The target was a DUF1904 domain-containing protein from Williamsoniiplasma, possibly a single domain of it.

Target sequence: MPTITISGIERKRMEDLYQEIDHISEMVNVHPTKLIFLFANDEVFSIEKTIYIQVEWKQRTDKEEIFAKYLKEFFKDDGDTVSVFFTDVNDKLFVNGRRMK

Starting nanobody binder, numbered sequentially along the chain: QVQLVESGGGLVQAGGSLRLSCAASGSIISGNTVGWYRQAPGKQREVVATSFRRGSKFYADSVKGRFTISRDNDKNTVDLQMNNLKPEDTADYYCRAGVNVGGGGAQGYWGQGTQVTVSS

Predicted starting complex, target first:
Amino acid sequence: MPTITISGIERKRMEDLYQEIDHISEMVNVHPTKLIFLFANDEVFSIEKTIYIQVEWKQRTDKEEIFAKYLKEFFKDDGDTVSVFFTDVNDKLFVNGRRMK
Amino acid sequence: QVQLVESGGGLVQAGGSLRLSCAASGSIISGNTVGWYRQAPGKQREVVATSFRRGSKFYADSVKGRFTISRDNDKNTVDLQMNNLKPEDTADYYCRAGVNVGGGGAQGYWGQGTQVTVSS
């Protein structure tokens, strides 16, 4: 279950991105019900106004670049820098008490 | 009922140009993100270009600088201008519109596709 956490944006922009879930689902080959978007509702302290995005998913190396570029274009007017960090999740994810593989 | 119809495909020589058009019933183009996708035989479908509802655009690296997506909300169309075409651009091209259905749901609508063949 891919999880996308975004810091440094307004709530409305997260809502706008969520409206793109259909296109994101197709791009990264993940069913929309498996995508989770987390609005961090925090402040990012950086020299350049940075939008910081953490993507936690089972390894999808072939999708990282296209997704990072998609997010960059989506947020290009929201900050000076769009930073996307991908984390490969291990097998210790439990959903409703069940280990996910 | 929402319908998307692609047109403008065909055979073209390398270096040539084609313009694809996606026409939709209702107002699905206005207010929604619309994308062009392509699928070559034996390959996975891939995004080519996206026109976001707020006006920004995304292009896959393989087409950036050669393809231009544009929308006309009054005509309810989204076009893909394809210039400097290459044999590797040969594929079925599909228009897809995503629609907000409320309650956290999303609905994707695909057109039937239009074939583009680029000969060397």

All structures and effects described here came from computation, and none was measured by experiment.

The first mutant, T33D in the binder's CDR1, was a poorer predicted binder than the start. Neither could be placed reliably on the target, so no contact could explain the difference.

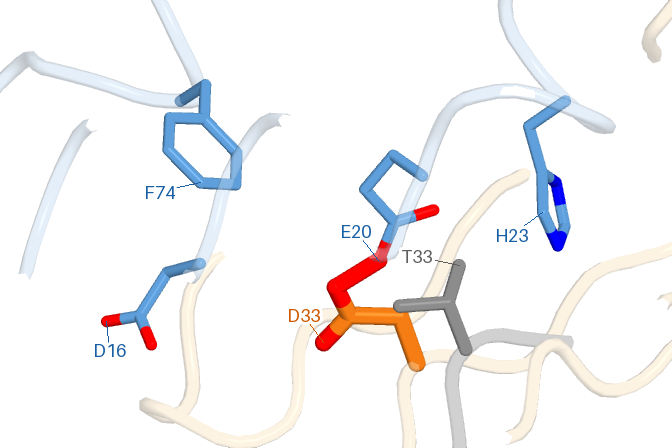
T33D near target D16, E20, H23 and F74, with the old side chain gray, the new one orange and target residues blue. The close-ups each come from a single predicted structure, whose polar contacts are dashed; the description keeps to bonds found in a majority of the models.

G104L, in CDR3, gave a better predicted binder and became the best design so far. The nanobody now had a credible position on the target, although the leucine made no consistent contact. It may have helped indirectly, by restricting a flexible, glycine-rich loop.

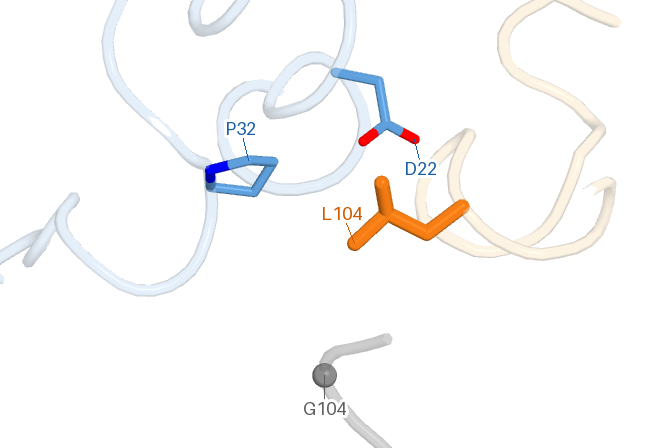
G104L near target D22 and P32, with the old binder laid onto the new pose.

With G35R, in CDR1, the nanobody was a far poorer predicted binder. The glycine had just grazed target H23, and the mutant had no dependable placement. There was probably too little room for arginine.

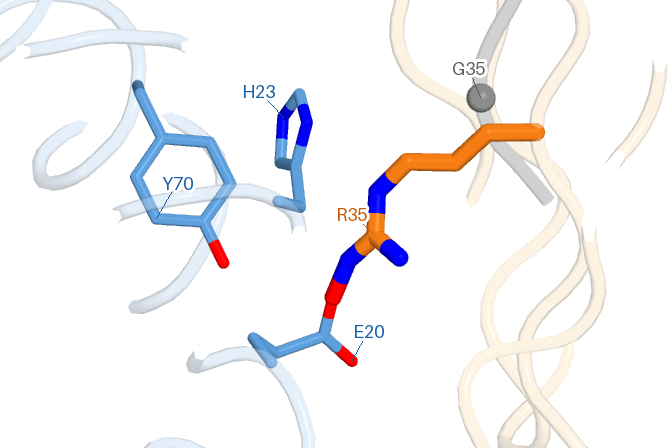
G35R with target E20, H23 and Y70.

The CDR2 swap S56N produced a far better predicted binder and was kept alongside G104L. Serine and asparagine both hydrogen-bonded to the backbone of target E73 and rested against target K76. The amide may have offered better geometry, but the contacts did not account for so large a gain.

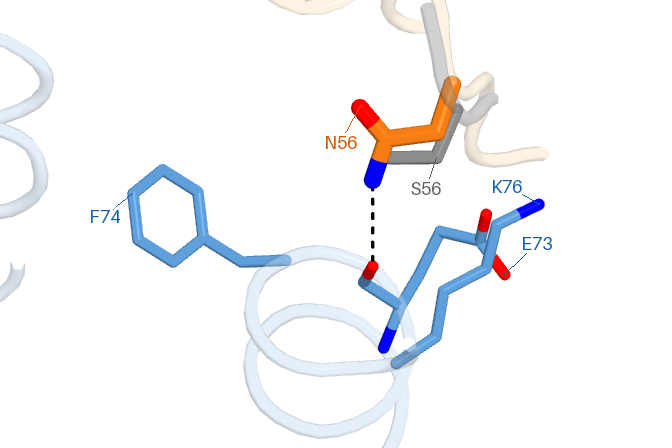
S56N with target E73, F74 and K76.

G98L, in CDR3, made a poorer predicted binder. The glycine's backbone hydrogen bond to target H23 gave way to leucine packing against target E20 and H23. Binder Y37, V47 and T50 gained contact with H23, while binder T33 lost both its packing and its backbone hydrogen bond there, and V47 left target M27. The new contacts apparently did not repay those lost.

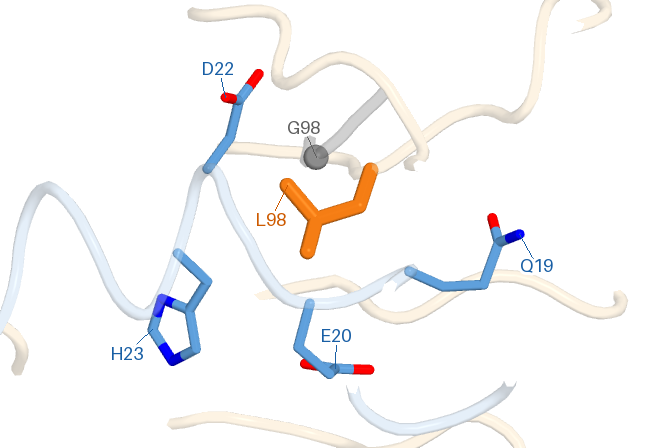
G98L with target Q19, E20, D22 and H23.

The CDR3 pair R96Q + G98L was a far poorer predicted binder than the best design so far. Arginine had formed a salt bridge with target E26 and lain against D22 and H23, whereas glutamine only brushed the latter two. Leucine again met target E20 and H23, and binder T33 again lost its backbone bond to H23. Weakening both positions' holds on this patch may have compounded the cost.

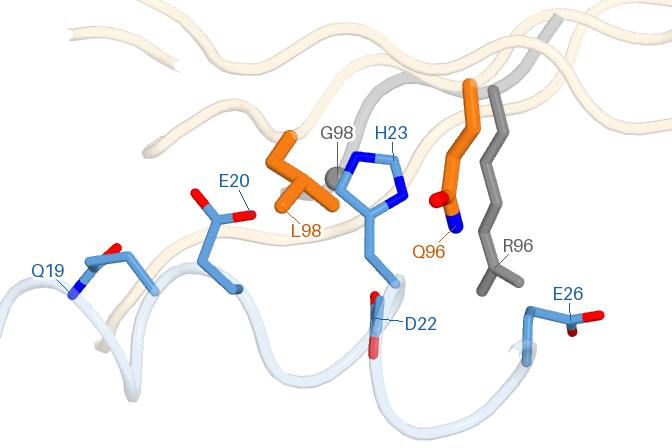
R96Q + G98L with target Q19, E20, D22, H23 and E26.

R96G + G98E also yielded a far poorer predicted binder, which could not be positioned with any certainty. Removing a positive charge and adding a negative one near target E20, D22 and E26 plausibly caused repulsion, though the two swaps could not be judged separately.

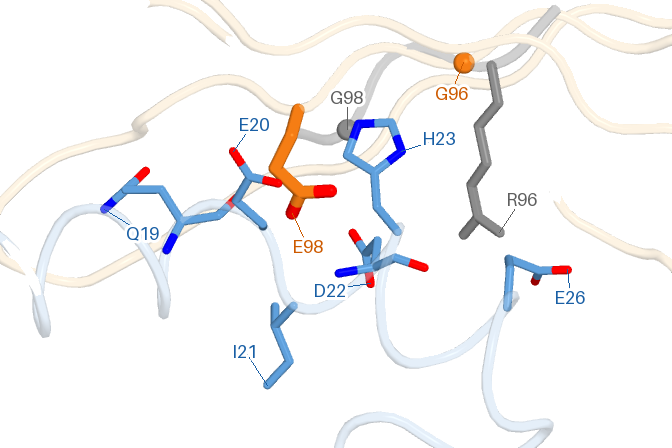
R96G + G98E with target residues Q19 to H23 and E26.

F52V, in CDR2, left the nanobody a far poorer predicted binder. The phenylalanine had nestled against target Y70, E73 and F74, and without it the modelled complex became unreliable. Valine is hydrophobic too, but was probably too short to fill this aromatic site.

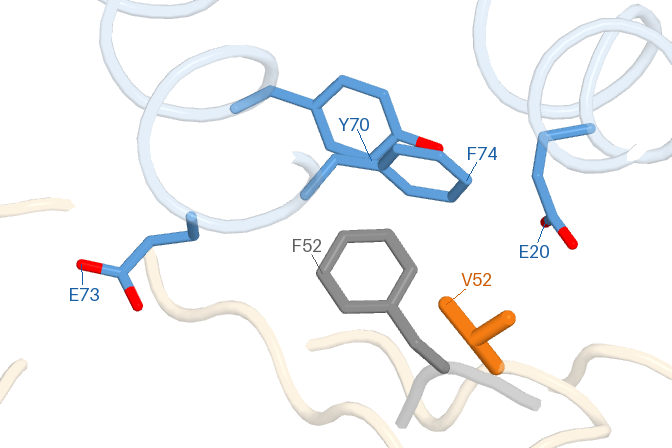
F52V with target E20, Y70, E73 and F74.

N56H + V99F, spanning CDR2 and CDR3, was a poorer predicted binder. Histidine preserved the contacts with target E73 and K76 and added packing and a hydrogen bond with D77. Neither residue at binder position 99 engaged the target consistently. The contacts therefore left the decline unexplained, and either swap could have caused it.

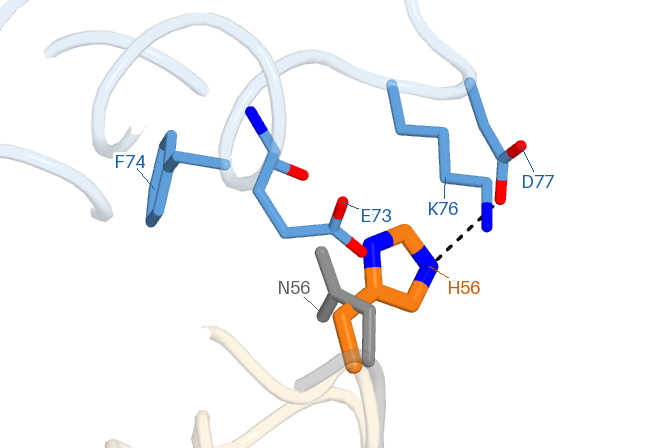
The N56H swap with target E73, F74, K76 and D77.

A far poorer predicted binder came from R54E + F58V in CDR2. Binder R54 had lain against target R13, so reversing its charge might have relieved a repulsion. Binder F58, however, had covered target M27, I66, K69, Y70 and E73. The mutant had no trustworthy placement, perhaps because valine could not span that surface.

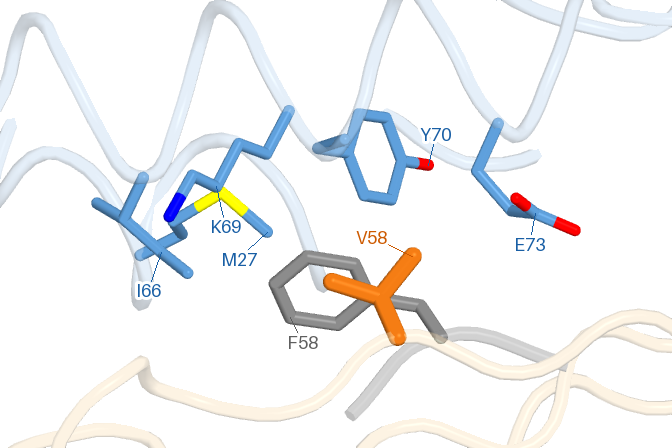
The F58V swap with target M27, I66, K69, Y70 and E73.

R54S + F58L likewise gave a far poorer predicted binder, again with no reliable position. A neutral residue facing target R13 and a larger aliphatic one at binder position 58 did not suffice. Both mutants suggested a need for the flat ring, but both had also lost R54.

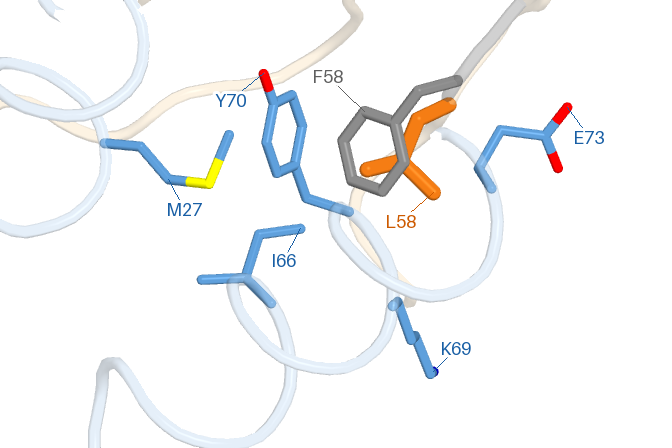
The F58L swap with target M27, I66, K69, Y70 and E73.

R96Q alone was about as good a predicted binder as the best design so far, and was not kept. Glutamine gave up the salt bridge to target E26 but stayed against D22 and H23 and hydrogen-bonded to H23. The exchange seemed roughly even.

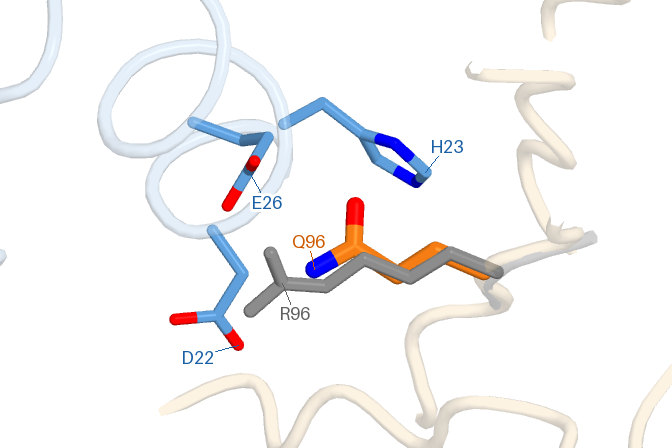
R96Q with target D22, H23 and E26.

With T33S, in CDR1, the nanobody was neither a better nor a poorer predicted binder to any clear degree, and the swap was set aside. Serine retained the hydrogen bond to target E20 and the backbone bond to H23, while shedding threonine's packing against both. Binder F52 reached target E20 and binder R53 paired with target D16, but binder N56 left target K76. The methyl group appeared dispensable.

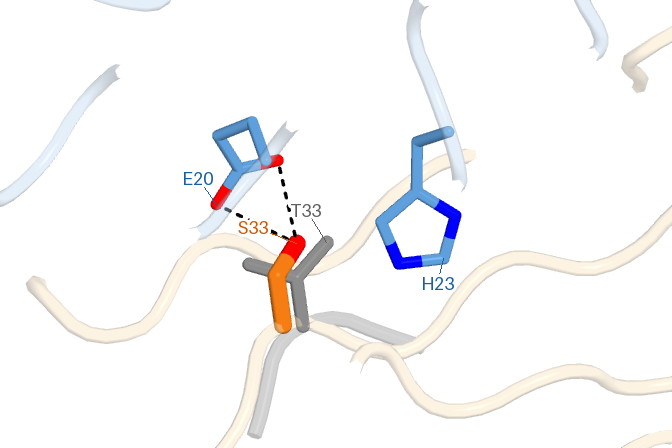
T33S with target E20 and H23.

T33S + G98L was a better predicted binder and became the best design so far. Serine hydrogen-bonded to target E20 and H23, while leucine lay against E20, D22 and H23. Binder Y37 and F52 gained packing, although V47 lost its contacts with target M27 and I66. Separately, one swap had been neutral and the other harmful, so the benefit depended on the pair. Removing threonine's methyl group may have made room for leucine while preserving a bond to H23.

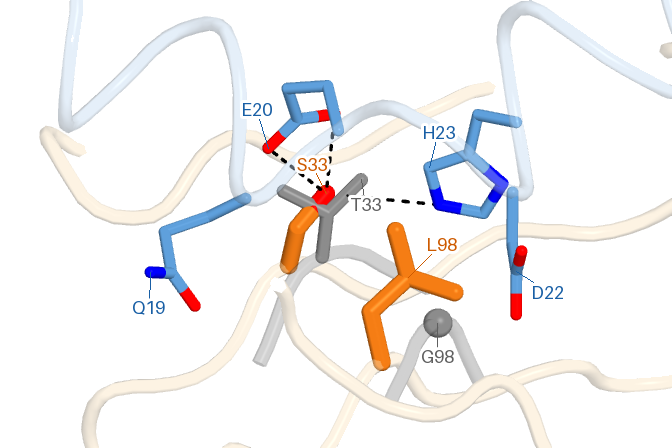
T33S + G98L with target Q19, E20, D22 and H23.

The CDR2 mutant F58K was a far poorer predicted binder, with no convincing position on the target. This time the loss of binder F58 was isolated. A flexible, charged lysine presumably could not replace the ring against target M27, I66 and Y70, and may also have been repelled by target K69.

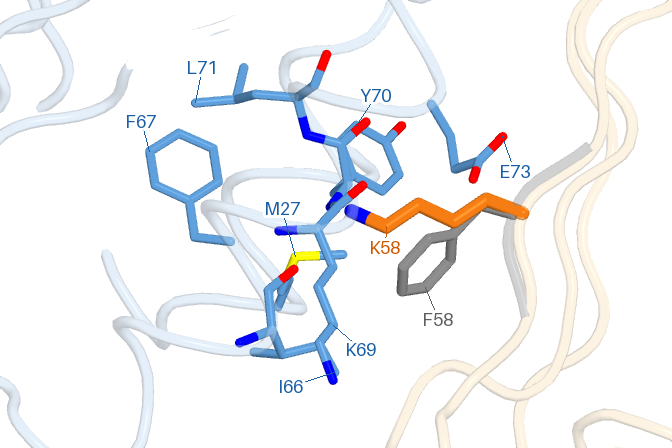
F58K laid onto the earlier design's pose, with target M27, I66, F67, K69, Y70, L71 and E73.

Adding R96Q + G105R in CDR3 made a better predicted binder, and both swaps were carried forward. Binder R96 had by now been forming a salt bridge with target D22, and its replacement instead packed against and hydrogen-bonded to H23. At binder position 105, where glycine had only skimmed target Y18 and Q19, arginine lay against I21 and took over the bridge to D22. Binder L104 also reached target E15. Moving the positive charge seemingly served both D22 and H23, although G105R was never tested alone.

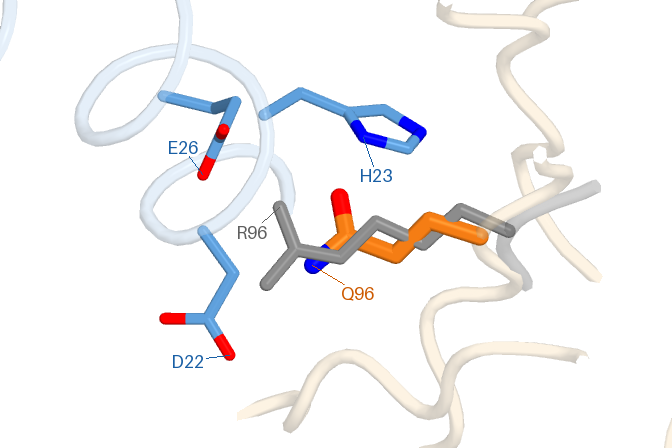
The R96Q swap with target D22, H23 and E26.

V34M + A106P, in CDR1 and CDR3, resulted in a far poorer predicted binder. Methionine, like valine, hardly met target H23, and proline added target I21 to alanine's contact with Q19. However, binder R105 left I21, and the hydrogen bonds from binder Y37 to target H23 and from the binder G108 backbone to target D22 disappeared. Proline may have distorted the loop, or methionine may have disturbed the nanobody's core.

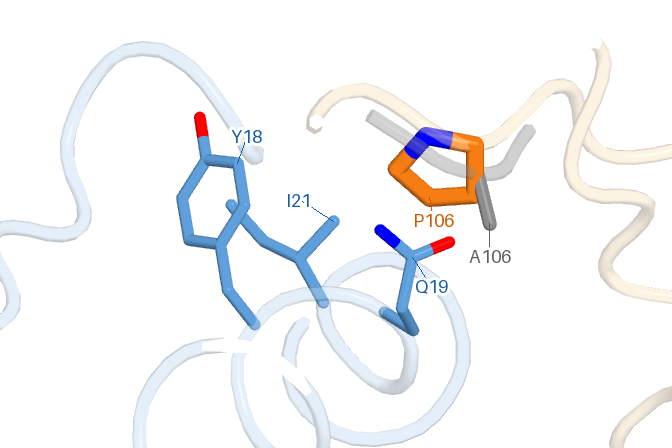
The A106P swap with target Y18, Q19 and I21.

Combining F58Y + R105N gave a far poorer predicted binder. Tyrosine stayed against target K69, Y70 and E73 but lost M27 and I66, while asparagine kept neither the I21 contact nor the D22 salt bridge. Binder S33 and Y37 also lost their hydrogen bonds to target H23. With both the CDR2 and CDR3 patches weakened, neither swap could be singled out.

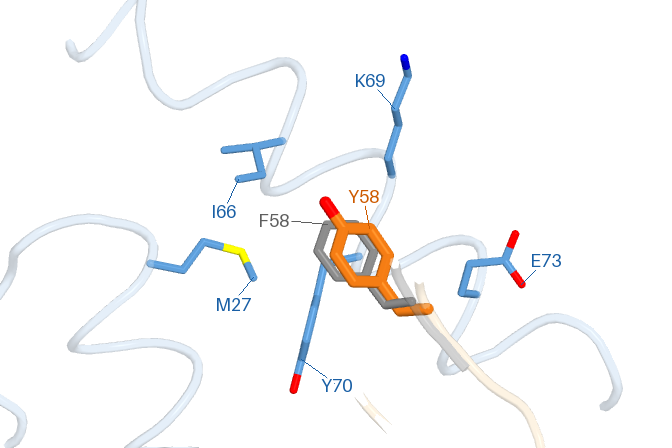
The F58Y swap with target M27, I66, K69, Y70 and E73.

The mutant F58Y + Q107P was also a far poorer predicted binder. In CDR3, proline scarcely reached target D22, just like the glutamine before it. Tyrosine again lost target M27 and I66, suggesting that its hydroxyl suited this hydrophobic spot badly, though an effect of proline on the loop could not be excluded.

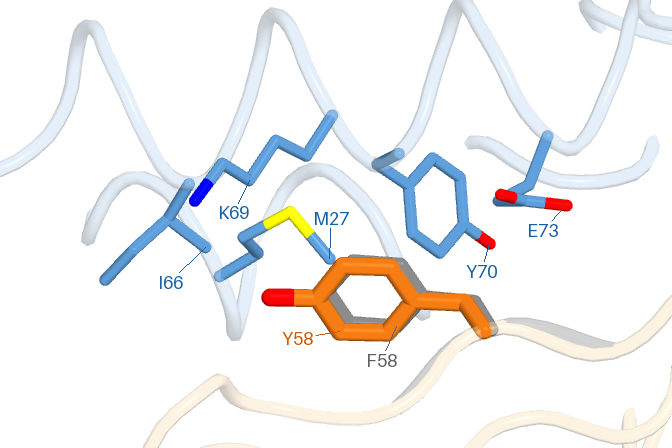
F58Y with target M27, I66, K69, Y70 and E73.

The best design overall thus carried T33S + S56N + R96Q + G98L + G104L + G105R. It was a far better predicted binder than the start, and its interface was modelled with confidence.

Final sequence: QVQLVESGGGLVQAGGSLRLSCAASGSIISGNSVGWYRQAPGKQREVVATSFRRGNKFYADSVKGRFTISRDNDKNTVDLQMNNLKPEDTADYYCQALVNVGGLRAQGYWGQGTQVTVSS

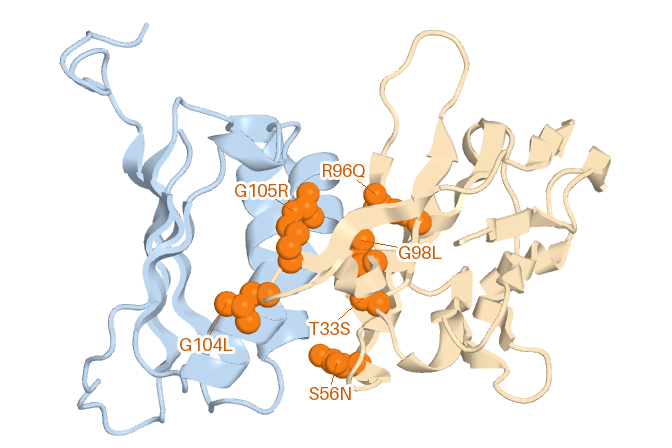
The final complex, with the target pale blue, the binder pale orange and side chains that differ from the start as orange spheres.

Against this target, the predictions favored aromatic packing on one helical patch and polar contacts on another. The first needed phenylalanine at binder position 52, against target Y70 and F74, and at 58, against target M27, I66 and Y70. Nearby, asparagine at binder position 56 suited the backbone of target E73 and F74.

On the second patch, the predictions favored surrounding target H23 with hydrogen bonds from binder S33, Y37, Q96 and the G35 backbone, with leucine at 98 helping when paired with the small serine at 33. Binder L104 ended up against target E15 and Y18. Binder R45, R53, R54 and R105 paired with target E26, D16, D78 and D22, respectively, and binder D61 with target K69, though none of these bridges was tested in isolation.

The predictions disfavored replacing either phenylalanine, putting a bulky residue at binder position 35, and introducing acidic side chains at 33 or 98. Mutants with proline at 106 or 107 also fared badly, although each carried a second swap.